The target is a helix-turn-helix protein domain from Gaiella occulta: MCDNGLTMAEAARESGDEKLARLFAEFEGHVISPGGAAHLLGLSRKTIYTLCKRGELRAFRSDENADKYTPRWVYIPIVDIRDYAVKVGRPIADIEKWLGSSG

The starting binder is a nanobody, numbered sequentially along its chain: QVQLQESGGGLVQAGGSLRLSCAASGSTDDDDIVGWYRQAPGKQRELVAVILDSVSFYADSVKGRFTISRDNAKNTVYLQMDSLRPEDTAVYYCNALPDEDAYPPYWGQGTQVTVSS

Computed backbone of the complex, before any changes:
Amino acid sequence: MCDNGLTMAEAARESGDEKLARLFAEFEGHVISPGGAAHLLGLSRKTIYTLCKRGELRAFRSDENADKYTPRWVYIPIVDIRDYAVKVGRPIADIEKWLGSSG
Amino acid sequence: QVQLQESGGGLVQAGGSLRLSCAASGSTDDDDIVGWYRQAPGKQRELVAVILDSVSFYADSVKGRFTISRDNAKNTVYLQMDSLRPEDTAVYYCNALPDEDAYPPYWGQGTQVTVSS
Repeated sequence: MCDNGLTMAEAARESGDEKLARLFAEFEGHVISPGGAAHLLGLSRKTIYTLCKRGELRAFRSDENADKYTPRWVYIPIVDIRDYAVKVGRPIADIEKWLGSSG
Repeated sequence: QVQLQESGGGLVQAGGSLRLSCAASGSTDDDDIVGWYRQAPGKQRELVAVILDSVSFYADSVKGRFTISRDNAKNTVYLQMDSLRPEDTAVYYCNALPDEDAYPPYWGQGTQVTVSS
């Protein structure tokens, strides 16, 4: 059975609960919904989904067909949001505030 | 619109116990993912525990000492904190993480836990 291995898409599919546990452990709970990402970056949710499809932000979903249906949960690592903001020259103050960083 | 209120913090001696509450006001879903985080002075907020339905996950630093639970009849998530240590001293925050239409991603005031030696 897969654990926190190399890919979440391997044939021995993790349950949504196991995926959630691994996601939160890996990012120390520094994850946020697409709507939250939109707020932190000052972008629309449509733009956030576009960035995820382009690989600029990683999106972790409760199941593999989440793009077709409303998933139970979708999370984006805060680190990806911050890295994207730095890359494109957008402000990071709201992201740092969410993390509780003085900077 | 869901609003969460943390309570139950206080001063306790090492080895003691506290139970924190995260009460939801407004409409909620039994499927809400609720996380407890904490922030000590000079540090970033760190994950403590997460609950989804009856499944829970814990940071390594609190495994075996803390228990997260949910009472759907009261729309309340609890963090039972046992065998407390001075390094557990922090402001504790709860956050409902799931809703794409949720209000901007801000933290509440939290509840202070102080563990004296």

The site includes helical target residues such as Asp17, Leu20, Ala21, Phe24, Arg45 and Trp98, and loop residues such as Gly29, Ser33, Arg72, Trp73 and Tyr75. The nanobody meets it with its framework and all three CDR loops. Every structure and binding verdict here comes from computation, not experiment. Each mutant is compared with the baseline, the best design so far.

## Mutant 1

What does D30S+A102G+P104Y do to the starting design?

Prediction: It is severely damaging. Binder Asp30 in CDR1 and Ala102 in CDR3 have no stable contacts, and Pro104 only grazes target His39. The mutant cannot be placed reliably, and those sparse contacts do not explain why.

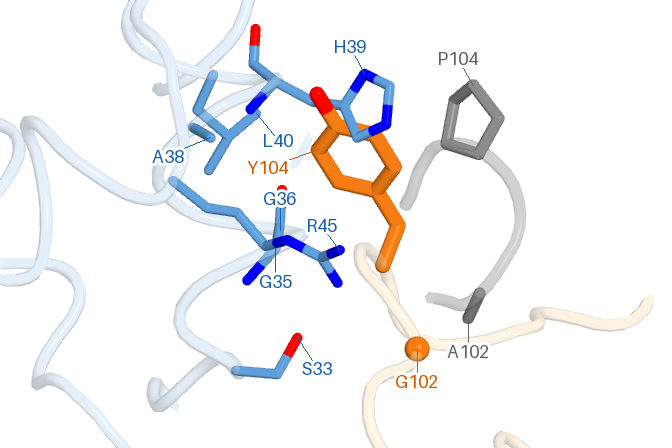
P104Y and A102G overlaid on the earlier pose near target Ser33 and His39, with old side chains gray, new ones orange and target residues blue. These views use one predicted model apiece and draw its polar contacts as dashes; the description keeps to bonds found in a majority of the models.

## Mutant 2

How does CDR3 respond to P98H+D101S+P104H?

Prediction: The change is advantageous, and this becomes the baseline. Binder His104 nestles against target Ile32, Ser33 and Tyr75, hydrogen bonding to Ser33 and, through its backbone, Trp98. Binder Tyr106 picks up target His39. These gains may outweigh losing binder Asp101's salt bridge to target Arg45. Binder His98, like the proline, only brushes target Tyr75.

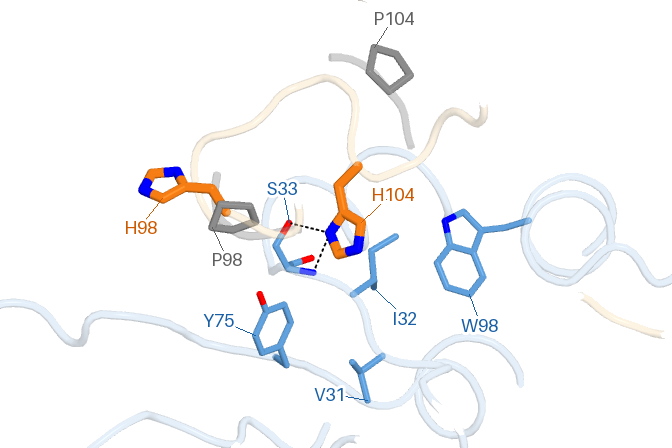
P104H and P98H near target Ile32, Ser33, Tyr75 and Trp98, with the old binder overlaid on the new pose.

## Mutant 3

What about I33N+V55T+L97F, one mutation in each CDR?

Prediction: Severe damage results, with no dependable binding pose. In the baseline, binder Ile33 rests on target Trp73, Val55 on target Asp17, and Leu97 on target Phe24 and Tyr75. Polar asparagine and bulky phenylalanine may both suit these aromatic surfaces poorly.

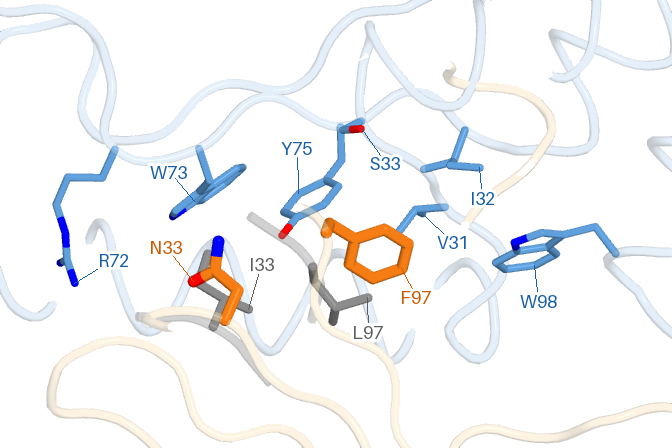
L97F and I33N overlaid on the earlier pose near target Trp73 and Tyr75.

## Mutant 4

How does I33V+F57T+L97F fare?

Prediction: This is highly damaging, and the pose is uncertain. Valine shortens the binder side chain touching target Trp73, while threonine removes the CDR2 ring lying on target Ala21 and Phe24. L97F is present again, so the blame cannot be divided.

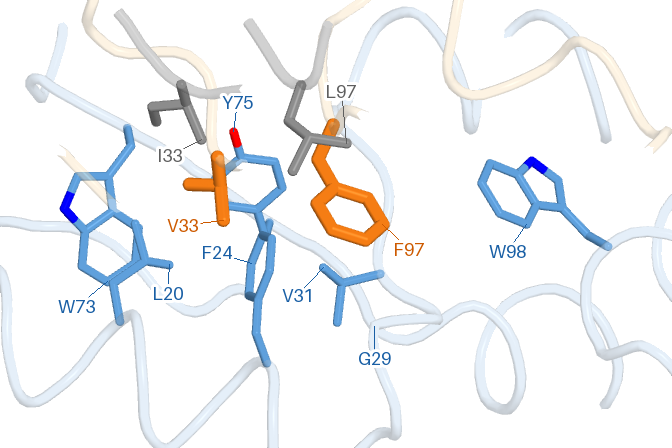
L97F and I33V near target Phe24, Trp73 and Tyr75.

## Mutant 5

What follows from D53E+D99S+P105I?

Prediction: The mutant is badly damaged and has no trustworthy placement. In the baseline, binder Asp53 pairs with target Arg72, Asp99 touches target Ser33, and Pro105 sits against target Gly36 and His39. Glutamate keeps the charge but changes its reach, and removing proline may loosen CDR3.

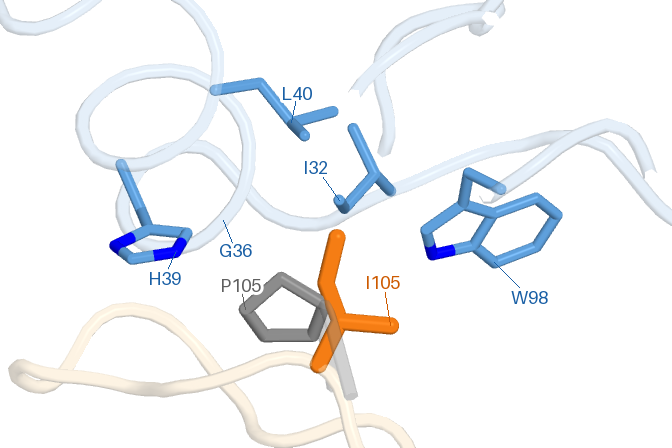
P105I near target Ile32, Gly36 and His39.

## Mutant 6

And F57Q+L97F+D99A?

Prediction: These mutations are strongly damaging, leaving the binding mode unresolved. Glutamine puts a polar group where binder Phe57 covers target Ala21 and Phe24, which plausibly weakens hydrophobic packing. The side chains facing target Tyr75 and Ser33 also change.

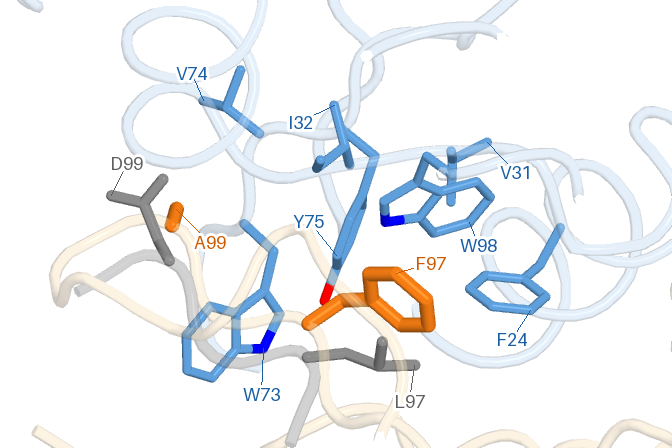
L97F and D99A near target Phe24, Trp73 and Tyr75.

## Mutant 7

What happens with the aromatic set I33Y+D99F+P105W?

Prediction: The effect is severely damaging, and no convincing complex emerges. Large rings replace compact binder residues that already touch target Trp73, Ser33, Gly36 and His39. Crowding is a reasonable guess.

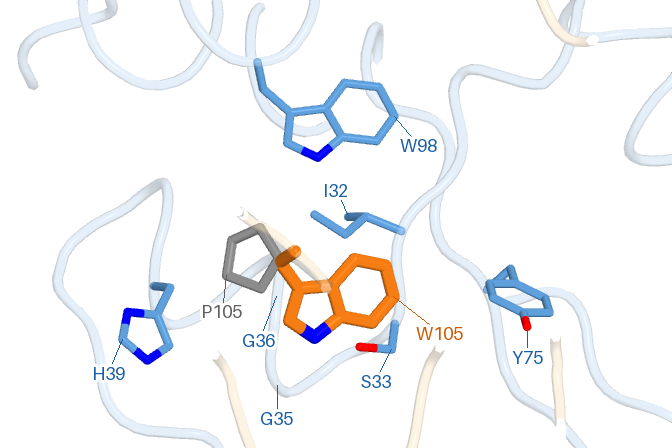
P105W overlaid on the earlier pose near target Gly36, His39 and Trp98.

## Mutant 8

Where does L97S+H98F+Y106L take CDR3?

Prediction: It proves very damaging, with no reliable pose. Serine offers little to replace binder Leu97 against target Phe24 and Tyr75, and leucine lacks the hydroxyl of binder Tyr106, which hydrogen bonds to target His39. Binder His98 has little contact to lose.

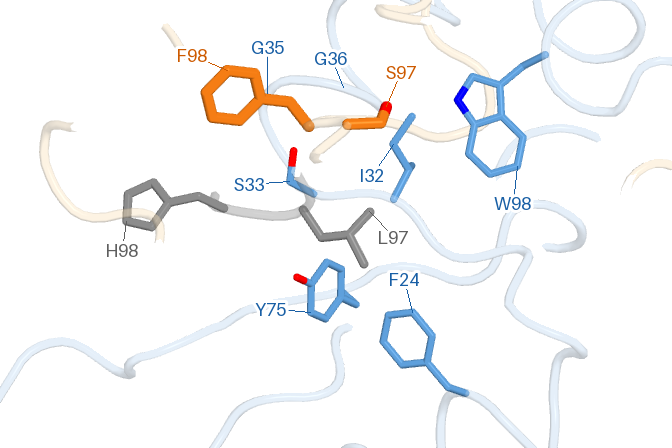
L97S and H98F overlaid on the earlier pose near target Phe24 and Tyr75.

## Mutant 9

What is the effect of D53G+H98I+H104G?

Prediction: It is heavily damaging. The glycines give up the salt bridge to target Arg72 and the network around target Ser33, while binder Ile98 makes no lasting contact. The nanobody shifts, gaining some packing elsewhere, but binder Ile33 leaves target Trp73 and framework Tyr37 leaves target Gly29.

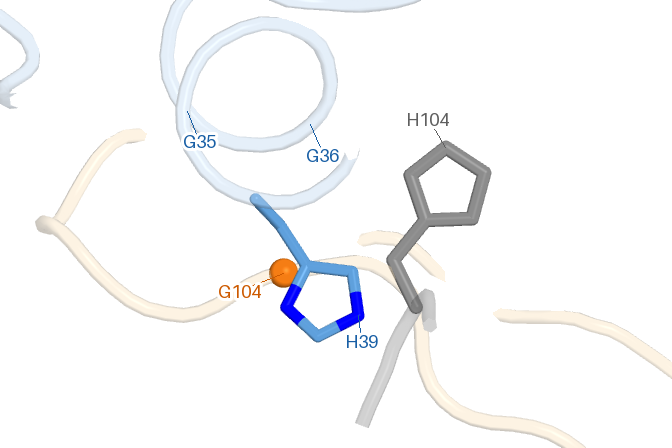
H104G near target Gly35, Gly36 and His39, with the old binder overlaid on the new pose.

## Mutant 10

How does V55T+Y103G+H104Y compare?

Prediction: The combination is advantageous and carries forward as the baseline. Binder Thr55 keeps valine's packing on target Asp17 and adds a hydrogen bond, as suits a hydroxyl beside a carboxylate. Binder position 103 has no stable contact either way.

Binder Tyr104 loses the histidine's network and merely skims target Gly36, and binder Tyr106 loses its packing on target His39, so contacts only partly explain the gain. In this baseline, binder Asp99 forms a salt bridge with target Arg45. V55T and Tyr104 both appeared in damaged mutants earlier, a reminder that a group's result need not apply to each member.

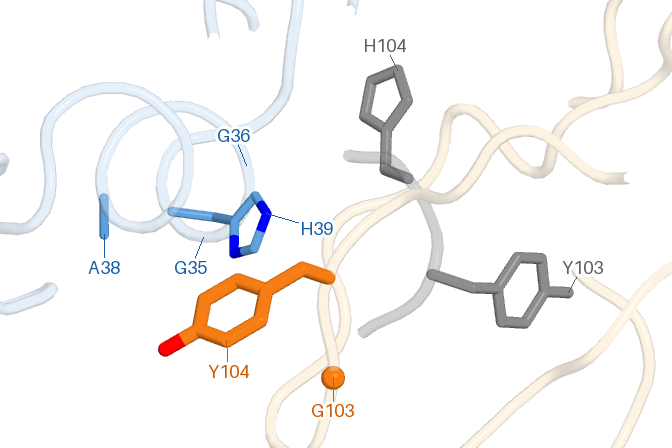
H104Y and Y103G near target Gly36 and His39, with the old binder overlaid on the new pose.

## Mutant 11

What comes of L52I+F57A+L97R?

Prediction: The outcome is severely damaging. Binder Arg97 still touches target Phe24 and hydrogen bonds to the backbone of target Gly29 and Val31, but abandons Tyr75. Binder Ala57 loses target Leu20, and Ile52 trades target Arg72 for Ala21. The pose moves, breaking CDR2's salt bridge to target Arg72 and hydrogen bond to target Asp17.

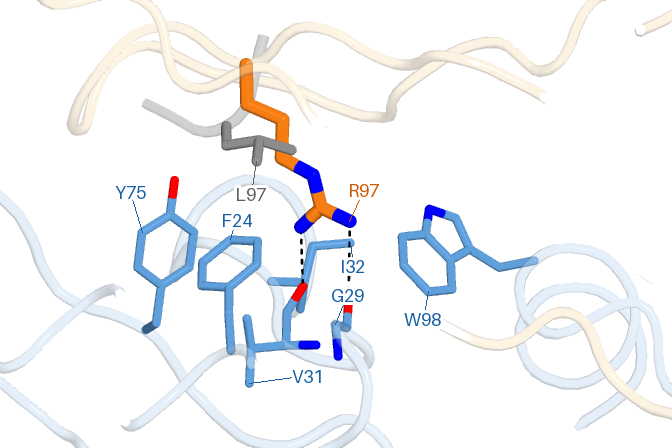
L97R near target Phe24, Gly29, Val31 and Tyr75.

## Mutant 12

What does L52I+S101D+A102G do?

Prediction: It is damaging, though less drastically. Binder Ile52 keeps target Asp17 and Leu20 but loses Arg72, perhaps because it branches differently from leucine. Binder Thr55 also loses target Asp17, and Ile33 loses target Tyr75. In return, binder Asp101 only grazes target Arg45, and the Gly102 backbone hydrogen bonds to target Ser33.

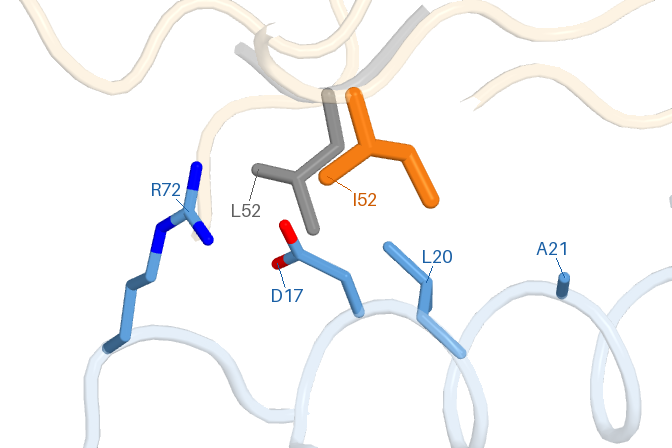
L52I near target Asp17, Leu20, Ala21 and Arg72.

## Mutant 13

How about F57V+G103Y+P105Y?

Prediction: Together they are highly damaging. Binder Val57 touches target Ala21 but no longer Leu20. Binder Tyr105 keeps target Gly36 while exchanging Ile32 for His39, and Tyr103 finds no steady partner. The salt bridge to target Arg45 also disappears, possibly because CDR3 rearranges.

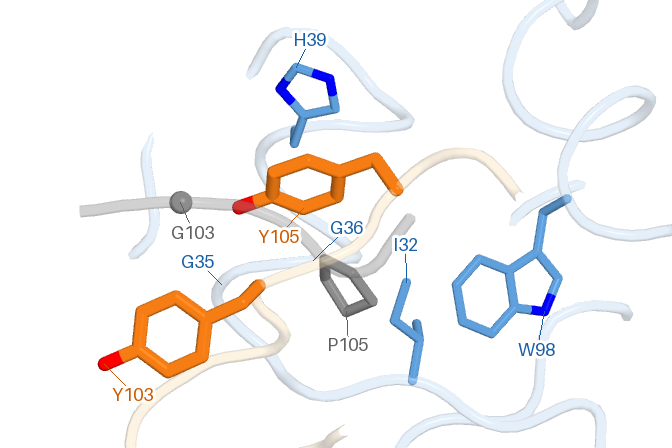
P105Y and G103Y near target Ile32, Gly36 and His39, with the old binder overlaid on the new pose.

## Mutant 14

What happens under L52E+F57I+L97G?

Prediction: The damage is severe, and the complex cannot be modelled with confidence. Binder Glu52 brings negative charge where leucine touches target Asp17 and Leu20, a likely mismatch despite nearby Arg72. The binder also loses its ring over target Leu20 and Ala21, and its side chain against target Phe24 and Tyr75.

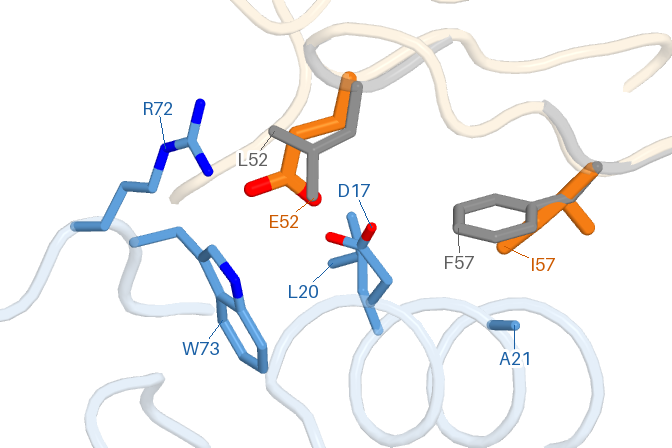
L52E and F57I overlaid on the earlier pose near target Asp17, Leu20 and Arg72.

## Mutant 15

How does F57W+L97F+P105D perform?

Prediction: It is very damaging, again without a credible pose. Larger rings at binder positions 57 and 97 may not fit against target Leu20 and Phe24, and aspartate puts a charge where proline meets target Ile32 and Gly36.

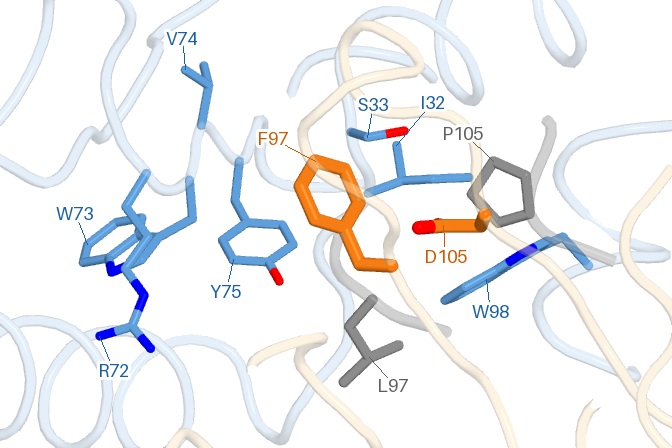
P105D and L97F overlaid on the earlier pose near target Ile32, Tyr75 and Trp98.

## Mutant 16

What is the result of D53G+D99Y+Y104T?

Prediction: This one is damaging, but not severely. The binder gives up its salt bridges to target Arg72 and Arg45, and Thr104 makes no stable contact. Binder Tyr99 finds new packing on target Pro71, Trp73 and Val74, apparently too little to compensate.

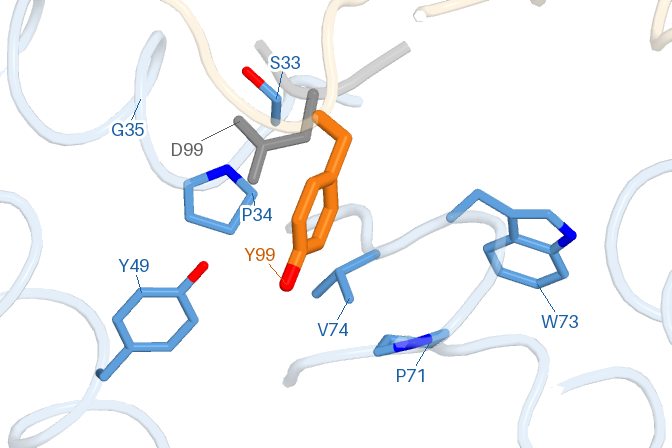
D99Y near target Pro71, Trp73 and Val74.

## Mutant 17

What changes with I33Q+F57L+Y104F?

Prediction: The set is strongly damaging. Binder Gln33 hydrogen bonds to target Tyr75 but loses isoleucine's packing on Leu20, Trp73 and Tyr75. Binder Leu57 retains only target Ala21. Although binder Phe104 settles against target Ser33 and Gly36, the salt bridge to target Arg45 goes. Lost hydrophobic coverage is a plausible cause.

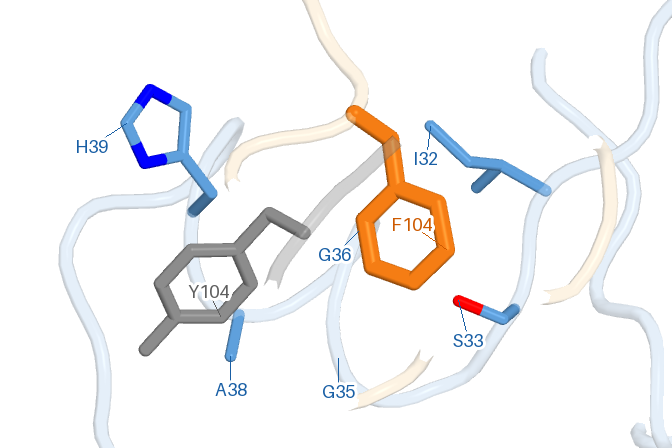
Y104F near target Ser33 and Gly36.

## Mutant 18

How does I33M+F57S+D99E turn out?

Prediction: It is severely damaging. Binder Glu99 keeps the salt bridge to target Arg45, touches target Pro34 and hydrogen bonds to target Tyr49. But binder Met33 holds only target Trp73, and Ser57 only brushes target Phe24. The pose shifts and binder Leu97 leaves Phe24, suggesting that polar gains cannot replace this packing.

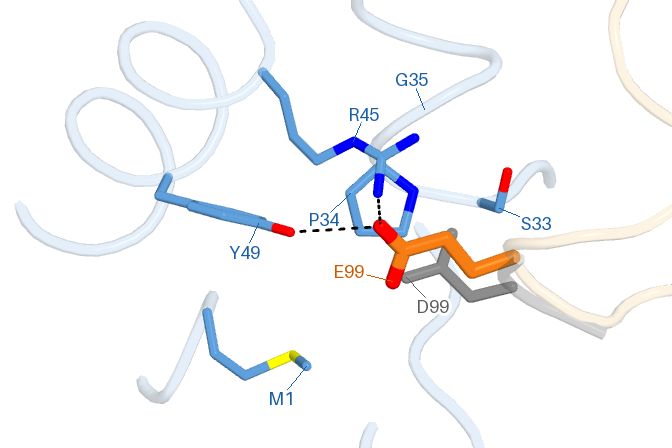
D99E near target Pro34, Arg45 and Tyr49.

## Mutant 19

What does D53G+F57A+S101D bring?

Prediction: The mutations are highly damaging. Binder Gly53 cannot pair with target Arg72, Ala57 scarcely reaches target Ala21, and Asp101 has no steady partner. The shifted nanobody gains hydrogen bonds from its CDR3 backbone to target Ser33 and Trp98, but loses the salt bridge to target Arg45 and binder Pro105's contact with target Gly36.

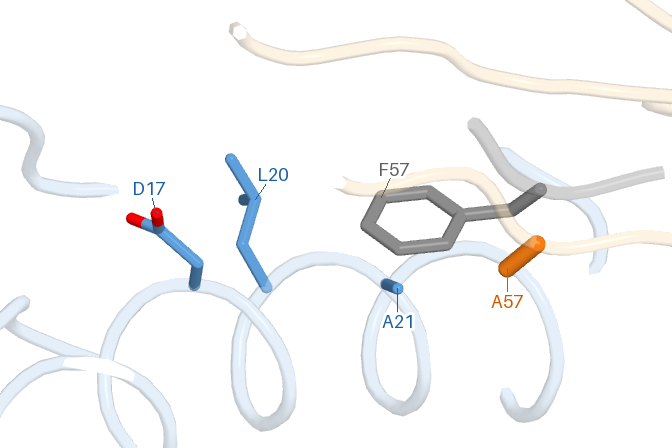
F57A near target Asp17, Leu20 and Ala21.

## What the predictions favor

The best design is mutant 10, which carries V55T+P98H+D101S+Y103G+P104Y relative to the start: QVQLQESGGGLVQAGGSLRLSCAASGSTDDDDIVGWYRQAPGKQRELVAVILDSTSFYADSVKGRFTISRDNAKNTVYLQMDSLRPEDTAVYYCNALHDESAGYPYWGQGTQVTVSS

It is predicted to be far better than the starting nanobody, with moderate confidence in its modelled interface.

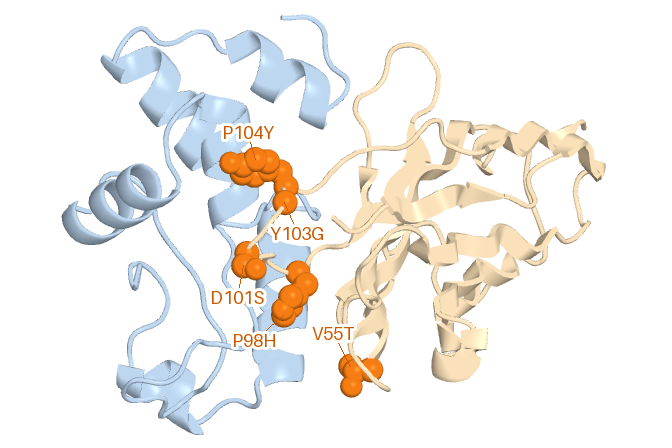
The final complex, with the target pale blue, the binder pale orange and side chains that differ from the start as orange spheres.

The predictions favor closely fitted hydrophobic side chains: binder Ile33 on target Leu20, Trp73 and Tyr75, Phe57 on target Leu20 and Ala21, Leu97 on target Phe24 and Tyr75, and Pro105 on target Ile32 and Gly36. Every mutant altering one of these fares much worse, although none changes a single position alone.

Around them, the favored design keeps binder Leu52 against target Asp17, Leu20 and Arg72, offers target Asp17 the hydroxyl of Thr55, and pairs binder Asp53 and Asp99 with target Arg72 and Arg45. The unmutated framework adds packing from Leu47 and Val50 on target Phe24, and hydrogen bonds from Tyr37, Gln39, Arg45 and Trp107 to the target backbone.

Binder positions 98, 101, 103 and 104 in CDR3 appear more open to change, depending on their companions. The predictions argue against dropping the salt bridges, and against shrinking, enlarging or adding polarity to the hydrophobic anchors, even when a new hydrogen bond comes in exchange.